Side-chain changes in a minibinder against a bacterial DUF3847 protein

The helical site on this bacterial DUF3847 domain-containing protein asks one binder to match two kinds of surface: a stretch rich in arginine, lysine and histidine, and a patch that mixes acidic and hydrophobic groups. No binder described here has been made or assayed, and all structures and binding effects are computed predictions.

Target sequence: MNEKLEKLNRQKTAAEKKLIAAQHREKQLEHELKRLTRSERTHRLCTRAGMLEKFLREPTLLTDDDVMELLTFLFHDEAAQKKLDTLIEERRKTLTTDGSENPLF

Starting binder, 87 residues: MSEKESMLIAAKEFRQGLQGTIEELERDIRDVEQEIEEEEEEGGPTEDLEEEKAELEDFKLEFQWMLASAERLIVKLKAEIAAAAAS

Predicted starting complex, target first:
Amino acid sequence: MNEKLEKLNRQKTAAEKKLIAAQHREKQLEHELKRLTRSERTHRLCTRAGMLEKFLREPTLLTDDDVMELLTFLFHDEAAQKKLDTLIEERRKTLTTDGSENPLF
Amino acid sequence: MSEKESMLIAAKEFRQGLQGTIEELERDIRDVEQEIEEEEEEGGPTEDLEEEKAELEDFKLEFQWMLASAERLIVKLKAEIAAAAAS
Repeated sequence: MNEKLEKLNRQKTAAEKKLIAAQHREKQLEHELKRLTRSERTHRLCTRAGMLEKFLREPTLLTDDDVMELLTFLFHDEAAQKKLDTLIEERRKTLTTDGSENPLF
Repeated sequence: MSEKESMLIAAKEFRQGLQGTIEELERDIRDVEQEIEEEEEEGGPTEDLEEEKAELEDFKLEFQWMLASAERLIVKLKAEIAAAAAS
């Protein structure tokens, strides 16, 4: 009777340790995923900023206000919005068709 | 709708997107601050986490500068629309 009770207590303690270890591993993975997600965001922004600056001809002469106005001018137009919608829709179809659900970026 | 009015709508939408990005960065900073607090309680090193927090704060500052630029454009467009209506 005492031996069975002690065995059940040890099994309960072992299960609790496994749960705590699994929770710790889950938290570590969550932290790593968040860090990788932030790093991917930074890389994406730098890449796209580089694309923009290659269109600007005089990127060091233009002010941030000049660039804000230019981008707003380019993207207020219905044709630009329609093109953007088309690109978004094509990307969604590619993701659904290819079965690629979690690209690194 | 005039070109200026269409641009004003687009600028306001862009401002809203920037505000959303700033809020996301604020959440990331709070998450890193929590990680730092947890590491300090365990007596572990926090230097890498402090560096990450500083980088996020710099990034947030850049988006705040973009937000200020969007707000200046909005003010400019409103004034131009009002001037055109008065003529």

Target residues are labelled as such throughout; all others are the binder's. Initially, Glu3, Ser6, Met7 and Ala10 of helix 1 gather around target Thr72, Phe73 and His76. Phe14, with Ala70 and Leu73 of helix 2, covers target Met68. Ser69, Arg72 and Lys76 engage target Asp65 and Glu69, and Phe59 rests against target Leu45. Each variant is built on the working design, the best so far, and compared with it.

(1) Swapped into the starting design, E52W and S69F are predicted to impair binding severely. In helix 2, Glu52 has no stable contact, while Ser69 hydrogen-bonds to target Asp65, which phenylalanine cannot do. The variant cannot be placed reliably on the target, so its contacts are unknown.

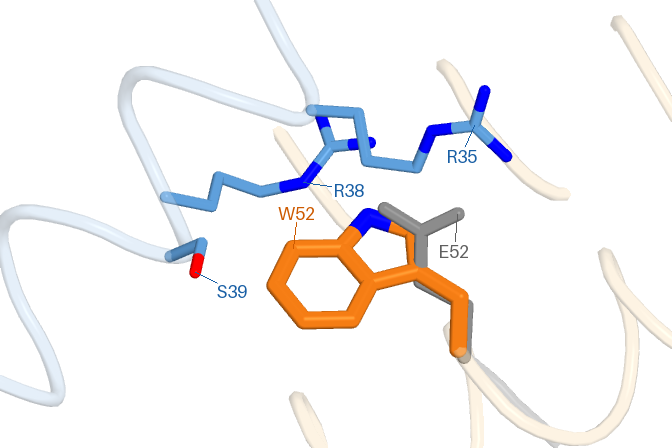
E52W, overlaid on the earlier design's pose near target Arg35, Arg38 and Ser39, with the old side chain gray, the new one orange and target residues blue. Only one of the repeated predictions is pictured each time, with dashes for its possible hydrogen bonds; some don't hold up in repeat predictions, and the text doesn't count them.

(2) The A10T, L25Y, E38D variant is predicted to bind tighter than the working design. All three lie in helix 1. Thr10 keeps alanine's contact with target His76 and adds target Thr72. At previously unengaged positions, Tyr25 lies against and hydrogen-bonds to target Arg41, and Asp38 forms a salt bridge with target Lys27. Any of these may contribute, and all are carried forward.

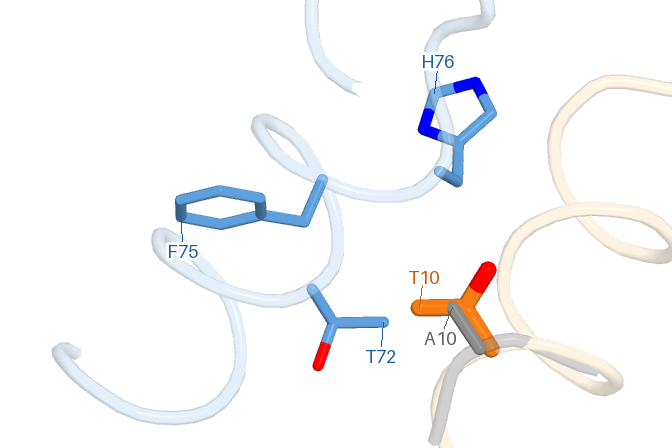
A10T with target Thr72, Phe75 and His76.

(3) With A11E and F63L, predicted affinity falls sharply, and no dependable model of the complex emerges. Ala11 only grazes target Thr72, and Phe63 leans on target Leu45. A charge may fit poorly at the first position, or leucine may fall short at the second.

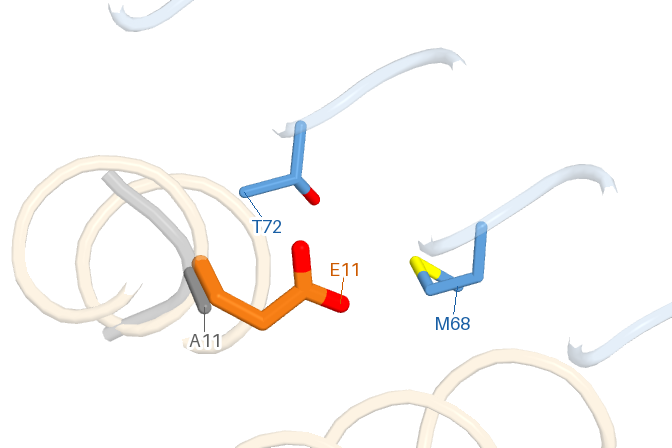
A11E, overlaid on the earlier design's pose near target Met68 and Thr72.

(4) Together, E35M, F59Y and M66Y impair predicted binding. Met35 stays against target His31 but lacks glutamate's salt bridge to target Arg38. Tyr59 only brushes target Thr42 and leaves target Leu45, both covered by phenylalanine. Position 66 remains marginal to target Met68. Lost charge pairing and looser packing are both plausible causes.

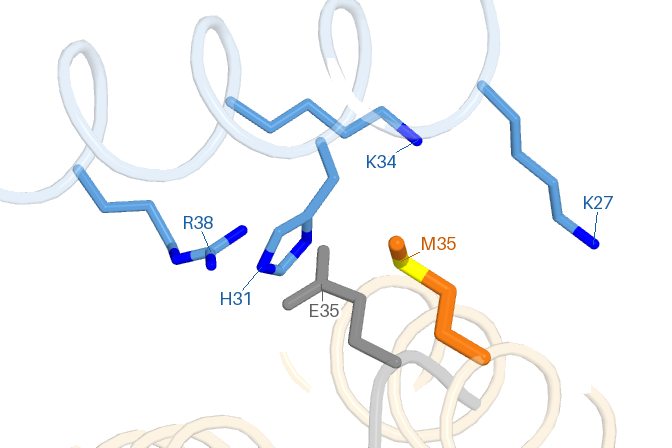
E35M with target Lys27, His31, Lys34 and Arg38.

(5) Against the working design, the E42F, E80Q variant is expected to bind tighter. Phe42 gives up glutamate's hydrogen bond to target His24 but covers both that ring and target Ile20, while Glu39 takes over the hydrogen bond. Position 80 stays clear of the target, so added nonpolar contact is the likelier explanation. Both changes are kept.

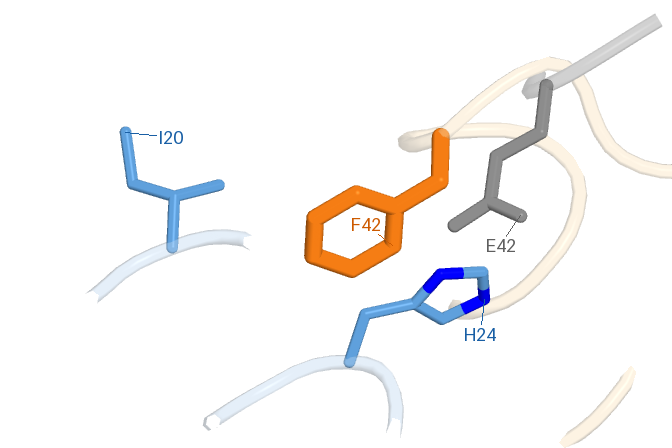
E42F with target Ile20 and His24.

(6) With Y25L, F42Y and E52P, predicted affinity stays about where it was. Tyr42 preserves the contacts with target Ile20 and His24. Leu25 loses the hydrogen bond to target Arg41, and Pro52 drops the salt bridges that Glu52 now makes with target Arg35 and Arg38. New contacts, including Glu35 with target Arg35, may compensate. The working design is unchanged.

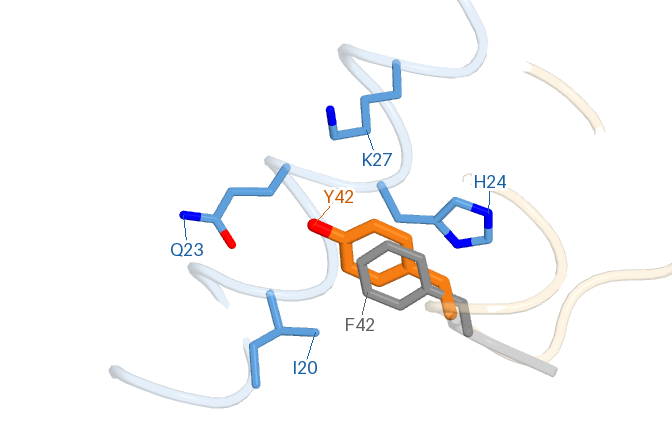
F42Y with target Ile20, Gln23, His24 and Lys27.

(7) Introducing M7F, D31N and E52K greatly impairs predicted binding and leaves the binder's position uncertain. Met7 normally nestles among target Thr72, Phe73 and His76, where a rigid ring may not fit. Asn31 removes the charge paired with target Lys34, and Lys52 would probably repel target Arg35 and Arg38.

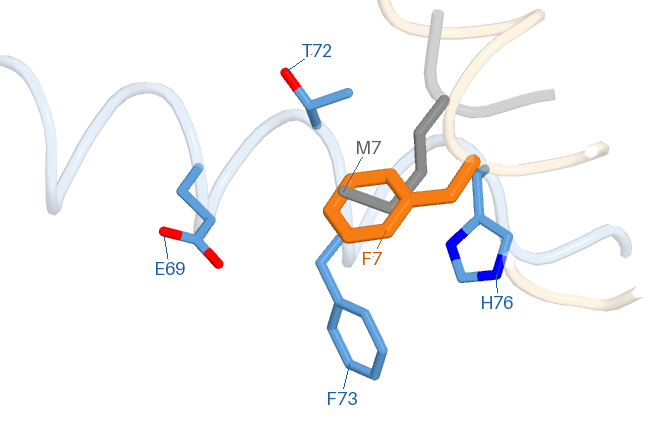
M7F with target Glu69, Thr72, Phe73 and His76.

(8) The D28E, E52H, F59L variant is predicted to bind more weakly. Glu28 keeps aspartate's salt bridge to target Arg41 and adds one to target Arg38, but Tyr25 loses its hydrogen bond. His52 trades salt bridges for a hydrogen bond to target Arg35, and the smaller Leu59 scarcely reaches target Thr42 and Leu45. The new pairing apparently cannot offset the losses.

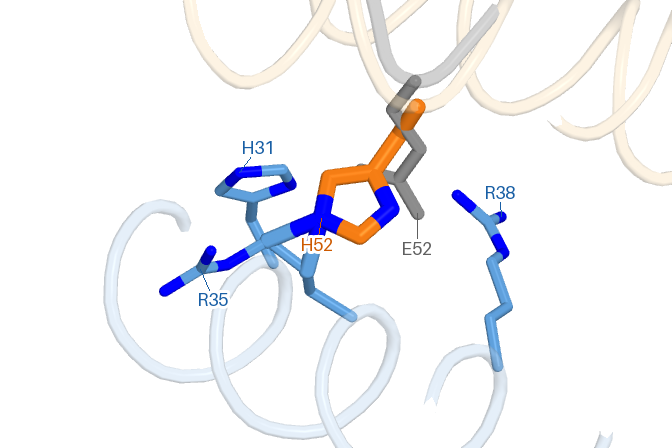
E52H with target His31, Arg35 and Arg38.

(9) With E24Y, D28F and L56Y, computed affinity falls. Glu24 and Asp28 both pair with target Arg41, whereas their aromatic replacements find no lasting contact. Tyr56 lies along target Arg38 as leucine does. Losing the acids around the arginine is the likeliest cost.

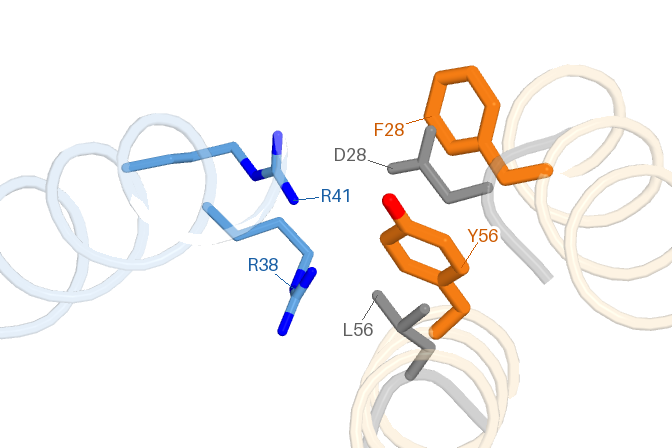
L56Y and D28F with target Arg38 and Arg41.

(10) In the model, D28T, E35R and D48E impair binding severely. Thr28 disengages from target Arg38 and Arg41, and Arg35 replaces an acid paired with target Arg38 by a positive charge near target Lys34. Glu48 gains a hydrogen bond to target His31, but lost attraction and new repulsion probably outweigh it.

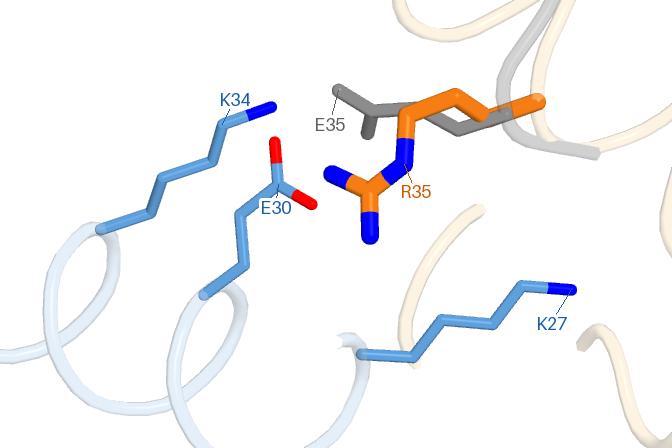
E35R with target Lys27, Glu30 and Lys34, the old binder overlaid on the new pose.

(11) Relative to the working design, the E24A, F63S variant is expected to bind more weakly. Ala24 cannot pair with target Arg41, and Ser63 no longer reaches target Leu45. Asp28 and Tyr25 also lose contacts with target Arg41, suggesting that the residues around it support one another.

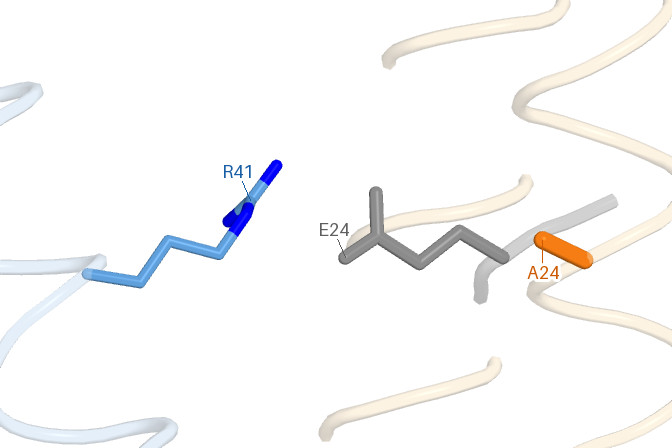
E24A with target Arg41.

(12) With D28N, E52K and L73F, predicted affinity drops steeply, and the modelled complex is too uncertain to interpret. The changes neutralize a partner of target Arg41, reverse the charge facing target Arg35 and Arg38, and enlarge the side chain against target Met68, Glu69 and Thr72. Both variants containing Lys52 fare very poorly, consistent with repulsion.

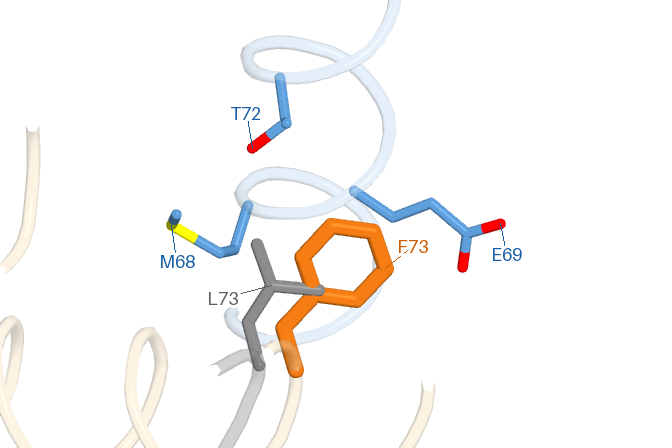
L73F with target Met68, Glu69 and Thr72.

(13) Combining S6N, E35Q and E39R strongly impairs predicted binding. Asn6 still touches target His76 but lacks serine's hydrogen bonds to it, including to its backbone. Gln35 stays against target His31 without the salt bridge to target Arg38, and Arg39 loses the hydrogen bond to target His24. Polar contacts at both ends of helix 1 go together, which may explain the large effect.

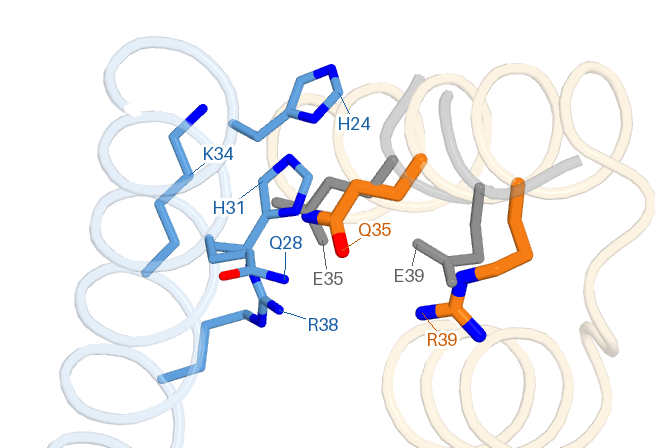
E35Q and E39R with target His24, Gln28, His31, Lys34 and Arg38.

(14) The F42S, F59T variant is predicted to bind more weakly. Ser42 leaves target Ile20 and His24, and Thr59 leaves target Thr42 and Leu45. Small polar groups appear unable to replace the rings on these partly hydrophobic surfaces.

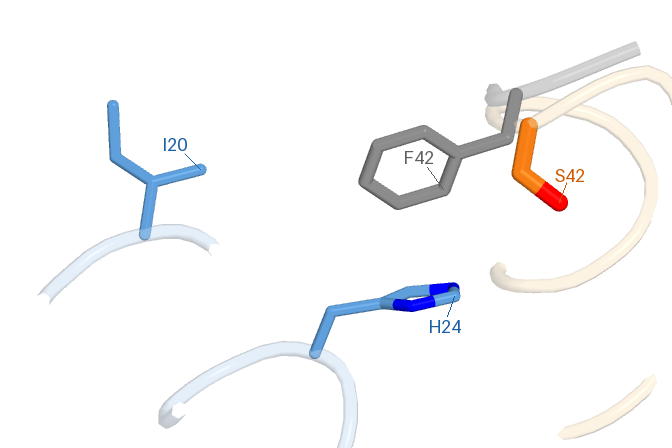
F42S with target Ile20 and His24.

(15) With E3D, E24Y and E52Q, modelled affinity falls. The shorter Asp3 keeps target His76 but loses target Phe73. Tyr24 lies against target Arg41, and Gln52 touches target Arg35 and hydrogen-bonds to target Arg38. These neutral contacts may be poorer than the salt bridges they replace, although the Pro52 variant tolerates losing that acid.

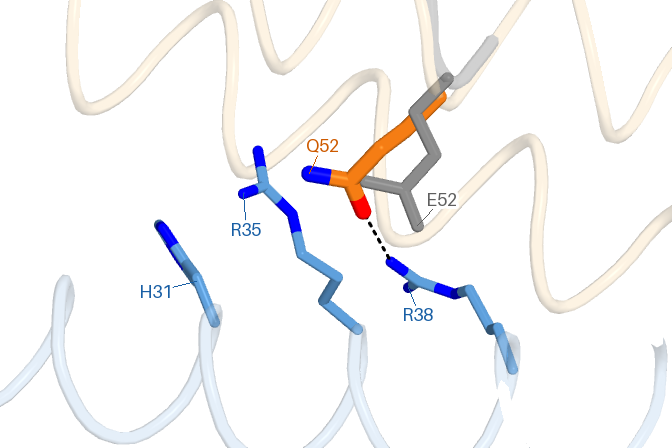
E52Q with target His31, Arg35 and Arg38.

(16) Swapped into the working design, E35I, L56F and A70V impair predicted binding. The new side chains still meet target His31, Arg38 and Met68, respectively, but Ile35 cannot form glutamate's salt bridge. Tyr25 also loses its hydrogen bond and Phe63 leaves target Leu45, perhaps because added bulk disturbs the fit.

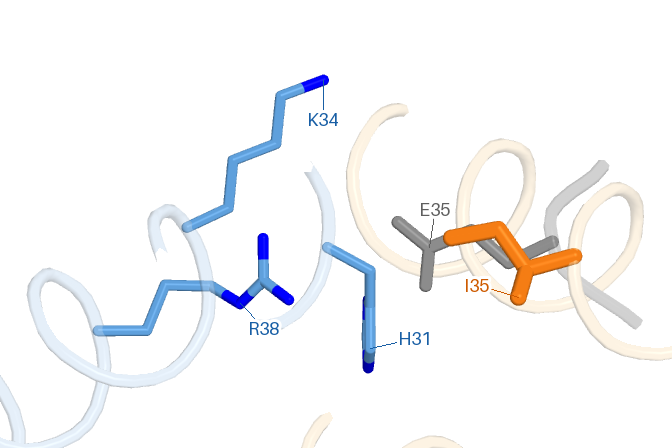
E35I with target His31, Lys34 and Arg38.

(17) Compared with the working design, the E13R, L49A, L73M variant is predicted to bind tighter. Positions 13 and 49 make no stable target contact before or after. Met73 keeps target Met68 and Glu69 but releases target Thr72. Elsewhere, Glu35 switches from target Arg38 to target Arg35, Asp38 gains a hydrogen bond to target His31, and Phe59 leaves target Leu45. The contacts do not clearly explain the gain. All three changes are carried forward.

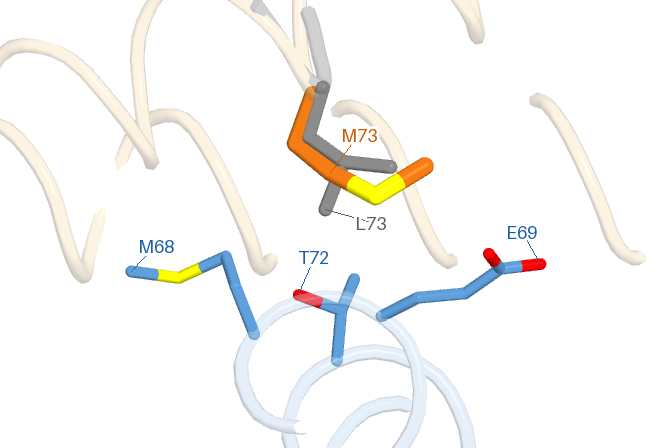
L73M with target Met68, Glu69 and Thr72.

(18) With R13S, Y25R and S69T, predicted affinity falls sharply. Position 13 remains unengaged. Arg25 brings a like charge to target Arg41, and Thr69 exchanges the hydrogen bond to target Asp65 for packing against target Asp64 and Met68. The binder shifts, and Glu24 and Asp28 both release target Arg41, plausibly through repulsion.

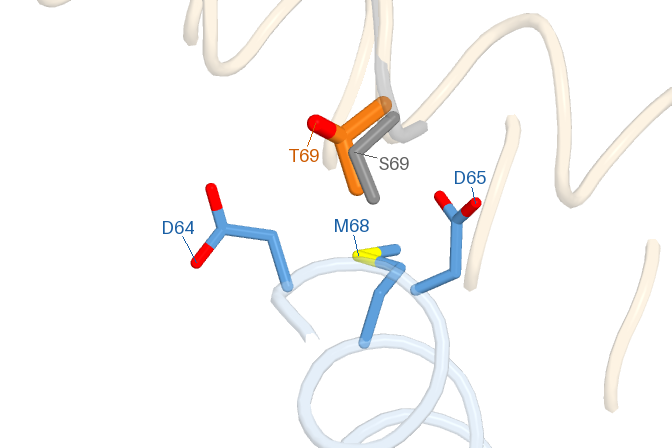
S69T with target Asp64, Asp65 and Met68.

(19) Together, Y25P, L56D and M73K impair predicted binding, although Asp56 forms a new salt bridge with target Arg38 and Lys73 with target Glu69. Pro25 hardly meets target Arg41 and may distort helix 1, while Phe59 and Phe63 leave target Thr42 and Leu45. These losses probably outweigh the added charge pairs.

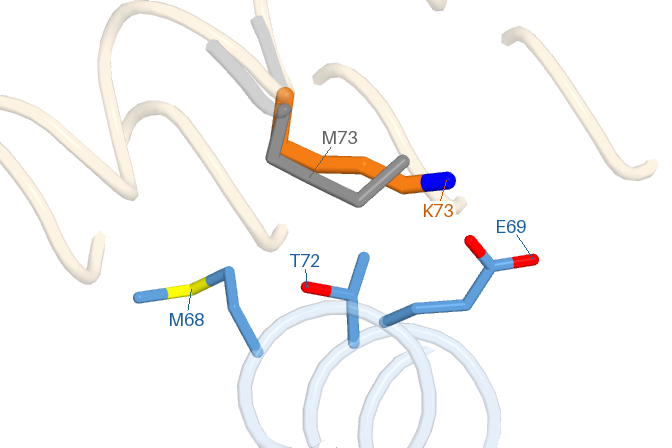
M73K with target Met68, Glu69 and Thr72.

The best design overall is variant 17, which carries A10T, E13R, L25Y, E38D, E42F, L49A, L73M and E80Q. It is predicted to bind far better than the starting binder, with a confidently modelled interface.

Final sequence: MSEKESMLITAKRFRQGLQGTIEEYERDIRDVEQEIEDEEEFGGPTEDAEEEKAELEDFKLEFQWMLASAERMIVKLKAQIAAAAAS

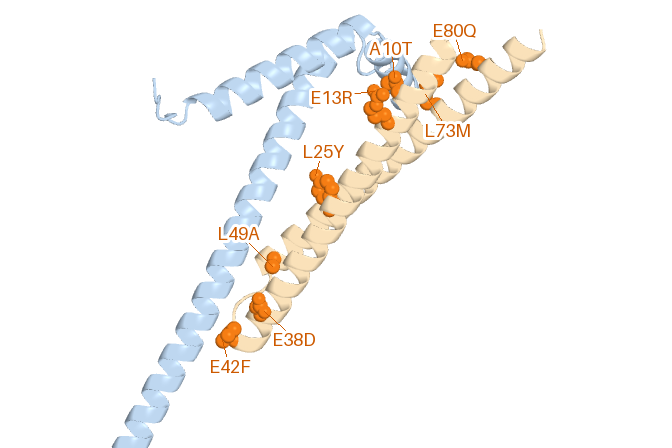
The whole final complex, with the target pale blue, the binder pale orange and side chains that differ from the start shown as orange spheres.

Because every variant combines changes, preferences at single positions remain inferences. Along the target's basic stretch, the predictions favor acids: Glu24 and Asp28 at target Arg41, Asp31 at target Lys34, Glu35 at target Arg35 or Arg38, Asp38 at target Lys27 and Glu39 at target His24. Glu52 and Tyr25 also suit this stretch, though one variant loses both without a net predicted cost. Nonpolar contact is favored from an aromatic ring at position 42 over target Ile20 and His24, Leu56 along target Arg38, and Phe59 and Phe63 at target Thr42 and Leu45.

At the other end, the predictions favor keeping Glu3, Ser6, Met7 and Thr10 around target His76, with serine supplying hydrogen bonds. Phe14, Ala70 and Met73 give target Met68 hydrophobic cover, while Ser69, Arg72 and Lys76 provide polar or basic partners for target Asp65 and Glu69. The predictions argue against positive charges at positions 25, 35, 39 and 52, neutral replacements at 24, 28 and 35, smaller side chains at 42, 59 and 63, larger ones at 69, and proline at 25.